A leucine near the end of a helix formed the hub of the binding site on tRNA threonylcarbamoyladenosine biosynthesis protein TsaB from Buchnera aphidicola. Side chains from the first and third helices of an 84-residue minibinder converged on it. All structures and binding effects described here came from computation, and none was measured.

Target sequence: MPNTILTLDTSIDFCSIAIYKKNSIYSLSEPCKKTHTKKILPMLQKILFQTKTKLKELNYIAFSKGPGNFTGLRIAASIAQSLSLSLNIPIISISTLAIMAEKAWRKYKKKK

Starting binder sequence: NNLEGANTPEARGFKINSIKVYLFLYKEDIREFIEETGDEEAEELVERARSIEELSYEELDELFRIFLRVRERFFRFLEEAERQ

This is the structural model for those sequences.
């Protein structure tokens, strides 16, 4: 059962998103000043199209703060909570995401 | 889940964003849902959301509660369509 995880990383100056899918990471990053939510939605549609991922395949949302202050963390958290509610999928912590990626990497390595 | 029940500026932004994200990402599925089921609250949600930035705190809270109910029925509709 593959896990597909949408990750947000926002700062005052940048919006970054990533999809972890089938042990691969695909990401987009764009300059972003004041309209993080306005930028994130088109970026999300673009990355879903490029990765051939349907919305229903998304299992979790993770978010992180890029380099910067507390304001960047609040922006990422707020967007993640709205996405979580809108898509009906849970938020996971970055530490949980790292554990899941480690397990997937170990399985891949053992198959070799 | 403090943002869903609160009436602060922060909670207002969360409610607006949640509704906008849902309507943006699921645009075609929502249209199909309304056409197939005639869901009146879903029609109301789409219509009132056109001016969502103009709503009072009370009006937005009412619309957000409608959104939560519609969202539950909508995802059930999607699950049933997938099983056919």
């Amino acid at each position: 059962m593959p896990n597909t995880i949408l990750t947000l990383d926002t700062s005052i100056d940048f919006c970054s998103i990533a999809i972890y899918k089938k042990n691969s990471i695909y990401s987009l990053s764009e300059p972003c000043k004041k309209t993080h939510t306005k930028k994130i939605l088109p970026m999300l549609q673009k990355i879903l199209f490029q990765t051939k991922t349907k919305l229903k395949e998304l299992n979790y949302i993770a978010f992180s703060k890029g380099p910067g202050n507390f304001t960047g963390l609040r922006i990422a958290a707020s967007i993640a909570q709205s996405l979580s509610l809108s898509l009906n999928i849970p938020i996971i912590s970055i530490s949980t995401l790292a554990i899941m990626a480690e397990k997937a990497w170990r399985k891949y390595k053992k198959k070799k | 889940n403090n943002l869903e029940g609160a009436n602060t500026p922060e909670a207002r932004g969360f409610k607006i964003n949640s509704i906008k994200v849902y309507l943006f990402l699921y645009k075609e599925d929502i249209r199909e849902f309304i056409e197939e089921t005639g869901d009146e609250e879903a029609e109301e949600l789409v219509e009132r959301a056109r001016s969502i930035e103009e709503l009072s705190y009370e009006e937005l809270d009412e619309l957000f509660r409608i959104f939560l109910r519609v969202r539950e029925r909508f995802f059930r509709f999607l699950e049933e369509a997938e099983r056919q």

That leucine was target L85. Each mutation was made in the binder, and each mutant was compared with the parent sequence, meaning the best design up to that point.

F75Y added a hydroxyl to a helix 3 phenylalanine that lay against target L87 and the loop residue N88. The predicted direction of binding was downward. The mutant could not be placed reliably on the target, but a polar ring tip may have been a poor match beside the leucine.

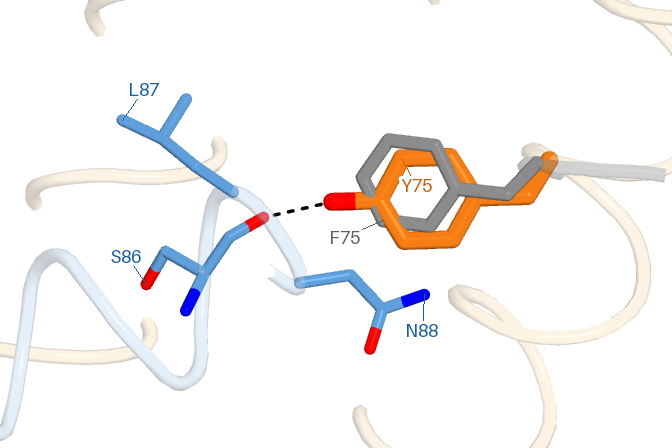
Binder F75Y near target S86, L87 and N88, with the old side chain in gray, the new one in orange and target residues in blue. In every panel, a dashed line is a polar contact in that particular model; a bond that most other predictions lack is treated as absent in the text.

Y26M replaced a helix 1 tyrosine that rested on target L55 and L87. The mutant was expected to bind less tightly than the parent sequence. Its position was uncertain, although a flexible methionine plausibly covered the two leucines less well than a flat ring.

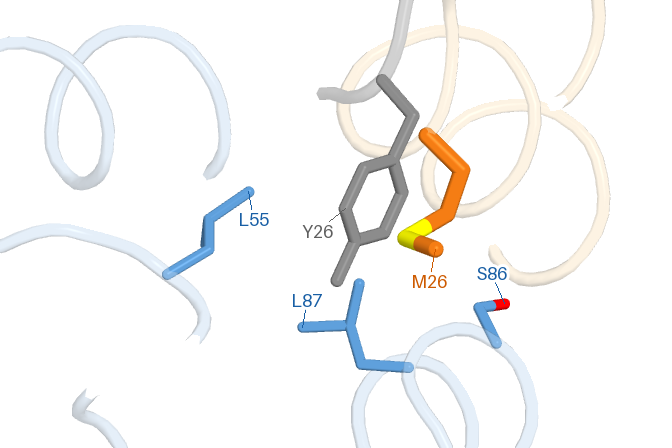
Binder Y26M with target L55, S86 and L87.

Y26V put a short, branched side chain in place of the same tyrosine over target L55 and L87. Much weaker binding was computed. No dependable arrangement emerged; valine probably lacked the reach of the ring, and it is also a relatively poor helix former.

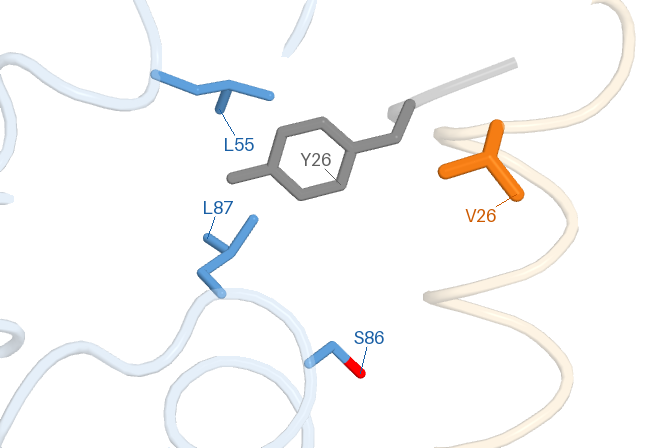
Binder Y26V beside target L55, S86 and L87.

R71F removed a helix 3 arginine that touched target L85 and N88 and made hydrogen bonds to N88 and the L85 backbone. The predicted verdict was a large loss of binding. The new contacts were unresolved, but a phenyl ring cannot donate those hydrogen bonds, which likely contributed.

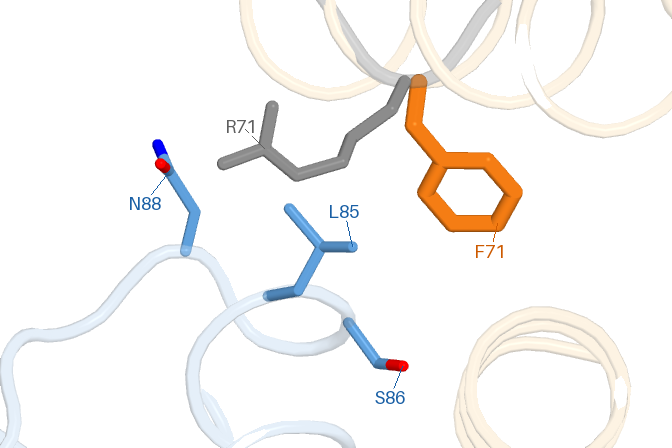
Binder R71F, laid onto the pose of the parent sequence, with target L85, S86 and N88.

Y22E introduced an acid on helix 1, where tyrosine had leaned on target S86. Predicted binding moved downward. The model gave no trustworthy placement, and the loss of a broad aromatic face was one possible cause.

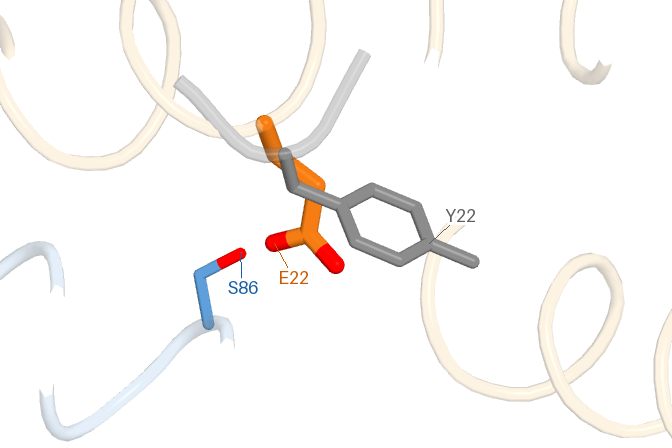
Binder Y22E next to target S86.

Y22W enlarged the same ring over target S86. This mutant was expected to bind more tightly than the parent sequence. Tryptophan kept the S86 contact, while binder E82 stopped packing against target K56. With no new partner gained, the benefit may have come from fuller coverage of the serine. Y22W was carried forward.

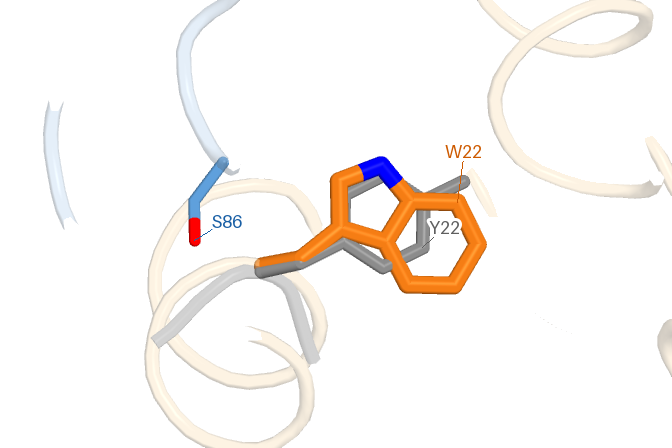
Binder Y22W next to target S86.

F75I exchanged the ring that bridged target L87 and N88 for a branched aliphatic group. The computation gave much weaker binding. Isoleucine retained N88 but lost L87, suggesting that hydrophobicity was insufficient without the shape to span both.

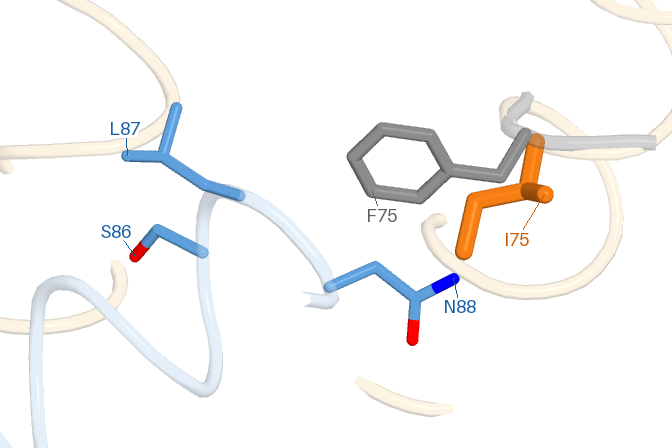
Binder F75I with target S86, L87 and N88.

F67Y added a hydroxyl to a helix 3 ring in contact with target L85. It was assessed as a loss in predicted binding. Tyrosine still touched L85, so the contacts did not explain the result, though partial burial of the hydroxyl may have carried a cost.

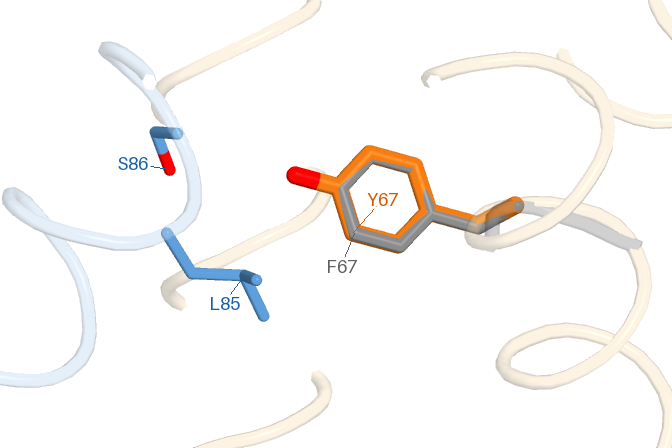
Binder F67Y beside target L85 and S86.

F75Y was made again, now in the parent sequence carrying Y22W, where phenylalanine still met target L87 and N88. Modelled binding shifted downward. Tyrosine kept only N88; binder R71 also ceased packing against that residue, and binder E10 lost its salt bridge to target R74. Accommodating the hydroxyl may have nudged the binder out of position.

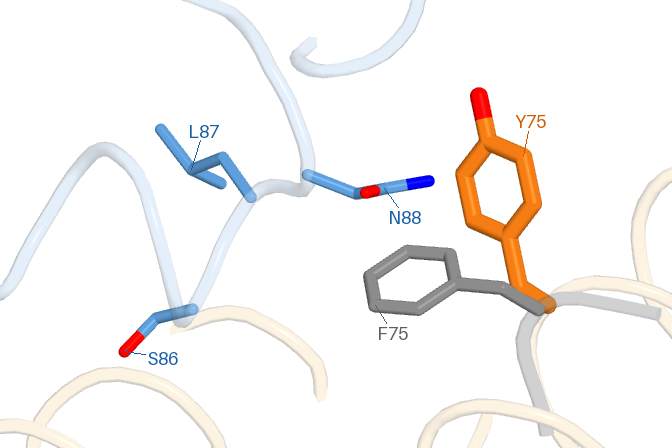
Binder F75Y in the Y22W background, with target S86, L87 and N88.

N17H altered a helix 1 asparagine that touched target T37. The mutant was expected to bind about as well as the parent sequence. Histidine kept T37 and added packing and a hydrogen bond to target S82, which also gained a backbone hydrogen bond with binder S18. However, binder V21 lost target L41, and binder L25 lost target L44 and L87. The polar gains and nonpolar losses apparently cancelled, and the mutation was not retained.

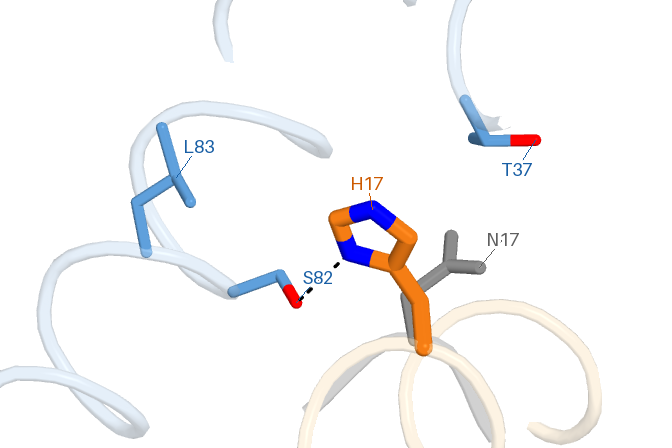
Binder N17H with target T37, S82 and L83.

V21I lengthened a helix 1 valine seated against target L41 and S86. Tighter binding was computed. Isoleucine preserved both contacts and also reached target S82 and L83, so its extra carbon probably filled space that valine had left open. V21I joined Y22W in the parent sequence.

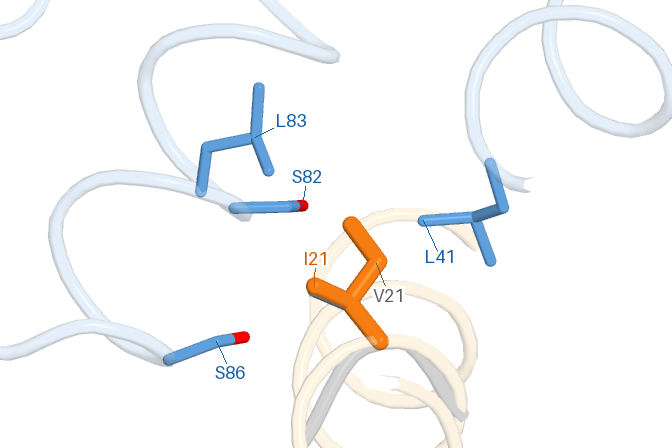
Binder V21I among target L41, S82, L83 and S86.

S18Y placed a bulky ring at a helix 1 serine that had a hydrogen bond to target S82 and a backbone hydrogen bond with target S86. The verdict was a large predicted loss of binding. The complex could not be modelled with confidence, possibly because tyrosine had no room where the two helices approached closely.

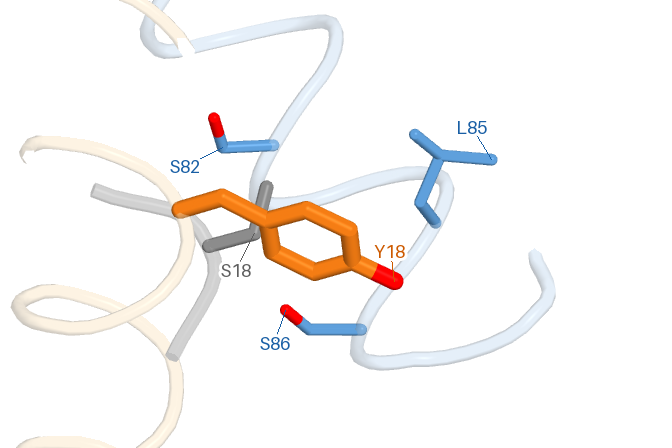
Binder S18Y facing target S82, L85 and S86.

Y26T substituted a small polar residue for the tyrosine covering target L55 and L87. Predicted binding fell steeply. The placement was again uncertain, but the result agreed with those for methionine and valine in suggesting that these leucines favored a broad ring.

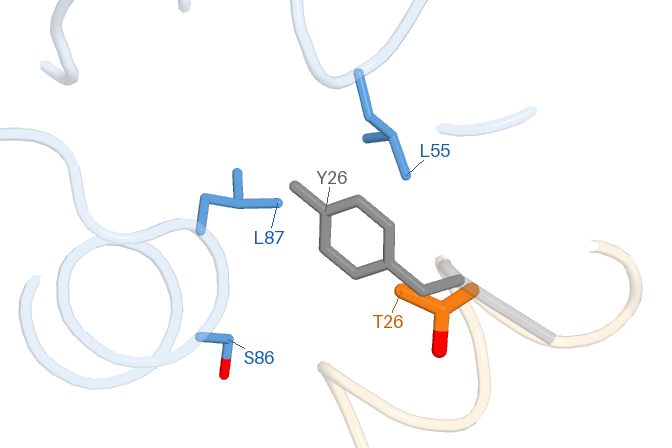
Binder Y26T near target L55, S86 and L87.

F75M put a flexible chain where phenylalanine had spanned target L87 and N88. This mutant was expected to bind far less tightly than the parent sequence. Methionine only grazed target S86, L87 and N88, and binder R71 lost its packing and hydrogen bond with N88. Binder N17 gained a hydrogen bond to target T37 and binder S18 settled against target S82, but these seemingly could not offset the loosening at the loop.

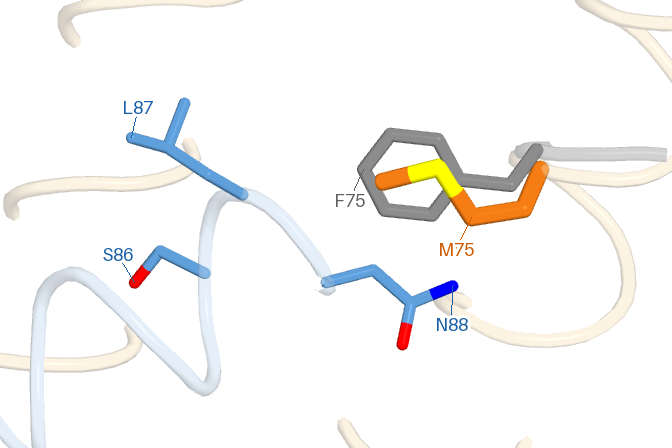
Binder F75M beside target S86, L87 and N88.

S18N offered a somewhat larger polar group in place of the serine hydrogen-bonded to target S82 and S86. Computed binding was much weaker. No reliable geometry was obtained. Since an amide and a phenol both fared poorly, size probably mattered more here than the capacity to form hydrogen bonds.

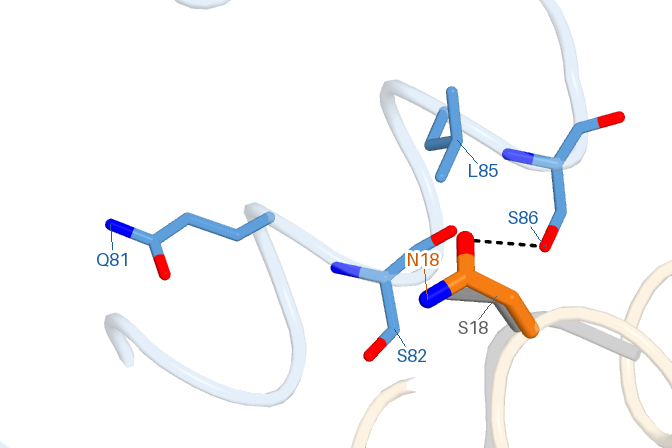
Binder S18N with target Q81, S82, L85 and S86.

I21R introduced a charge where isoleucine had nestled among target L41, S82, L83 and S86. The prediction was a large loss of binding. Arginine touched L41 and made a hydrogen bond to S82, and binder S18 gained a backbone hydrogen bond with that serine. Packing from position 21 onto S82, L83 and S86 disappeared, and the new bonds likely could not repay this or the cost of a charge near leucines.

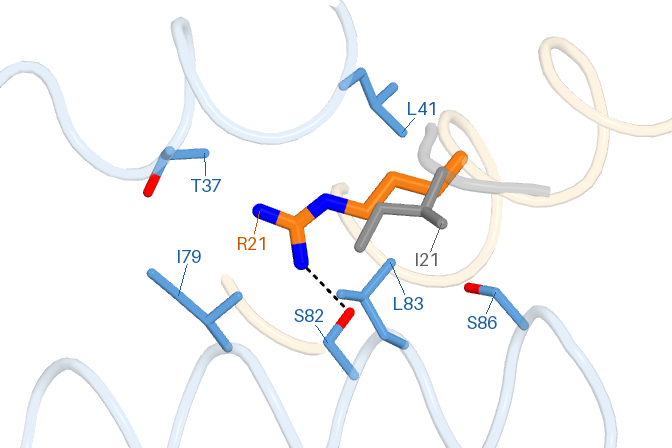
Binder I21R among target T37, L41, I79, S82, L83 and S86.

F75L replaced the ring lying across target L87 and N88 with leucine. The direction of predicted binding was sharply downward. Like isoleucine, leucine held N88 without reaching L87, which supported the inference that this position needed the extent of a phenyl ring.

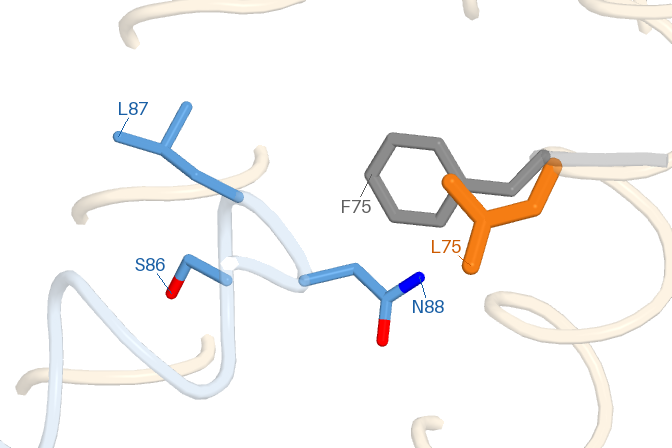
Binder F75L near target S86, L87 and N88.

I21L moved the branch point of the side chain that contacted target L41, S82, L83 and S86. The mutant was expected to bind less tightly than the parent sequence. Leucine lost S86 while keeping the others. As the two residues are isomers, shape was the likely cause.

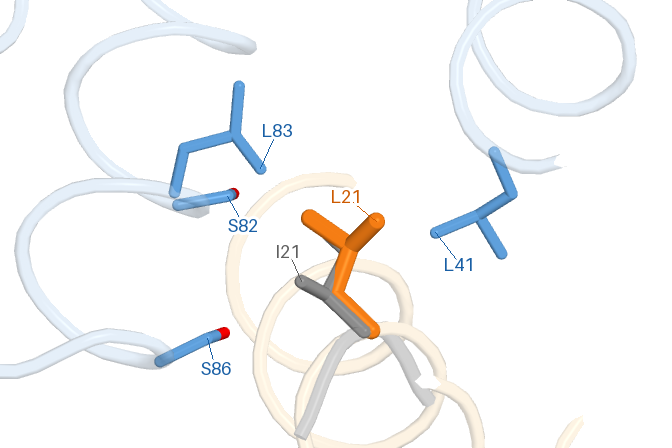
Binder I21L with target L41, S82, L83 and S86.

F14I reduced the bulk of a helix 1 phenylalanine that lay on target Q81, S82 and L85 and shared a backbone hydrogen bond with S82. The computation indicated tighter binding. Isoleucine contacted target S78 and Q81, while binder S18 traded its hydrogen bond to S82 for packing against S82 and L85. Binder I21 lost target S82, and binder L25 lost target L87. The smaller residue may have let helix 1 settle more comfortably, although these mixed changes did not establish a cause. F14I was carried forward.

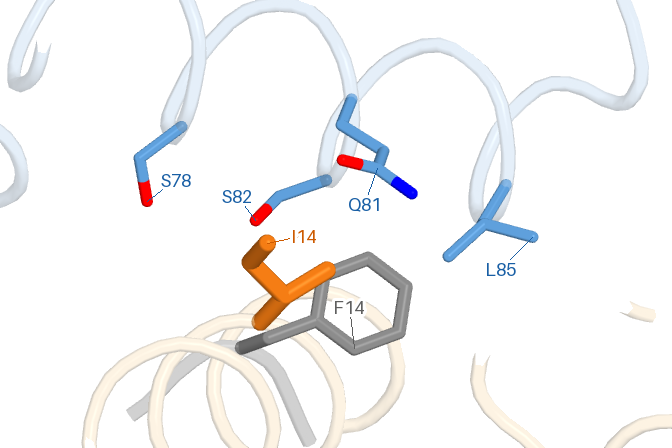
Binder F14I beside target S78, Q81, S82 and L85.

The best design of the series was F14I+V21I+Y22W. It ranked far above the starting sequence in predicted binding, and its interface was modelled with confidence.

Final binder sequence: NNLEGANTPEARGIKINSIKIWLFLYKEDIREFIEETGDEEAEELVERARSIEELSYEELDELFRIFLRVRERFFRFLEEAERQ

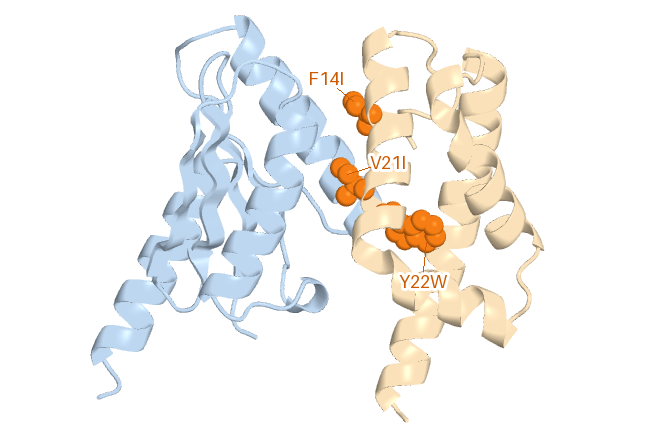
The whole final complex, with the target in pale blue, the binder in pale orange and the side chains of F14I+V21I+Y22W as orange spheres.

Overall, the predictions favored a largely nonpolar binder face with each side chain sized to its site. On helix 1, they favored isoleucine at 14 against target S78 and Q81, a small serine at 18 close to target S82, L85 and S86, and isoleucine at 21 against target L41, L83 and S86. Aromatic residues were preferred further along, with tryptophan at 22 over target S86 and tyrosine at 26 over target L55 and L87. On helix 3, they favored arginine at 71, hydrogen-bonded to the backbone of target L85, and phenylalanine at 75 across target L87 and N88.

Other contacts in the final model were never probed by mutation. Binder F24 lay on target L41 and Q45, binder L25 on target L41 and L55, and binder F64 on target L85, while binder E10 and E82 formed salt bridges with target R74 and K56, respectively. In the binder, the predictions argued against enlarging residue 18, using arginine or leucine at 21, placing an acid at 22, removing the ring at 26 or 75, adding a ring hydroxyl at 67 or 75, and giving up the hydrogen-bond donor at 71. New hydrogen bonds brought no predicted advantage in the mutants that also gave up nonpolar packing.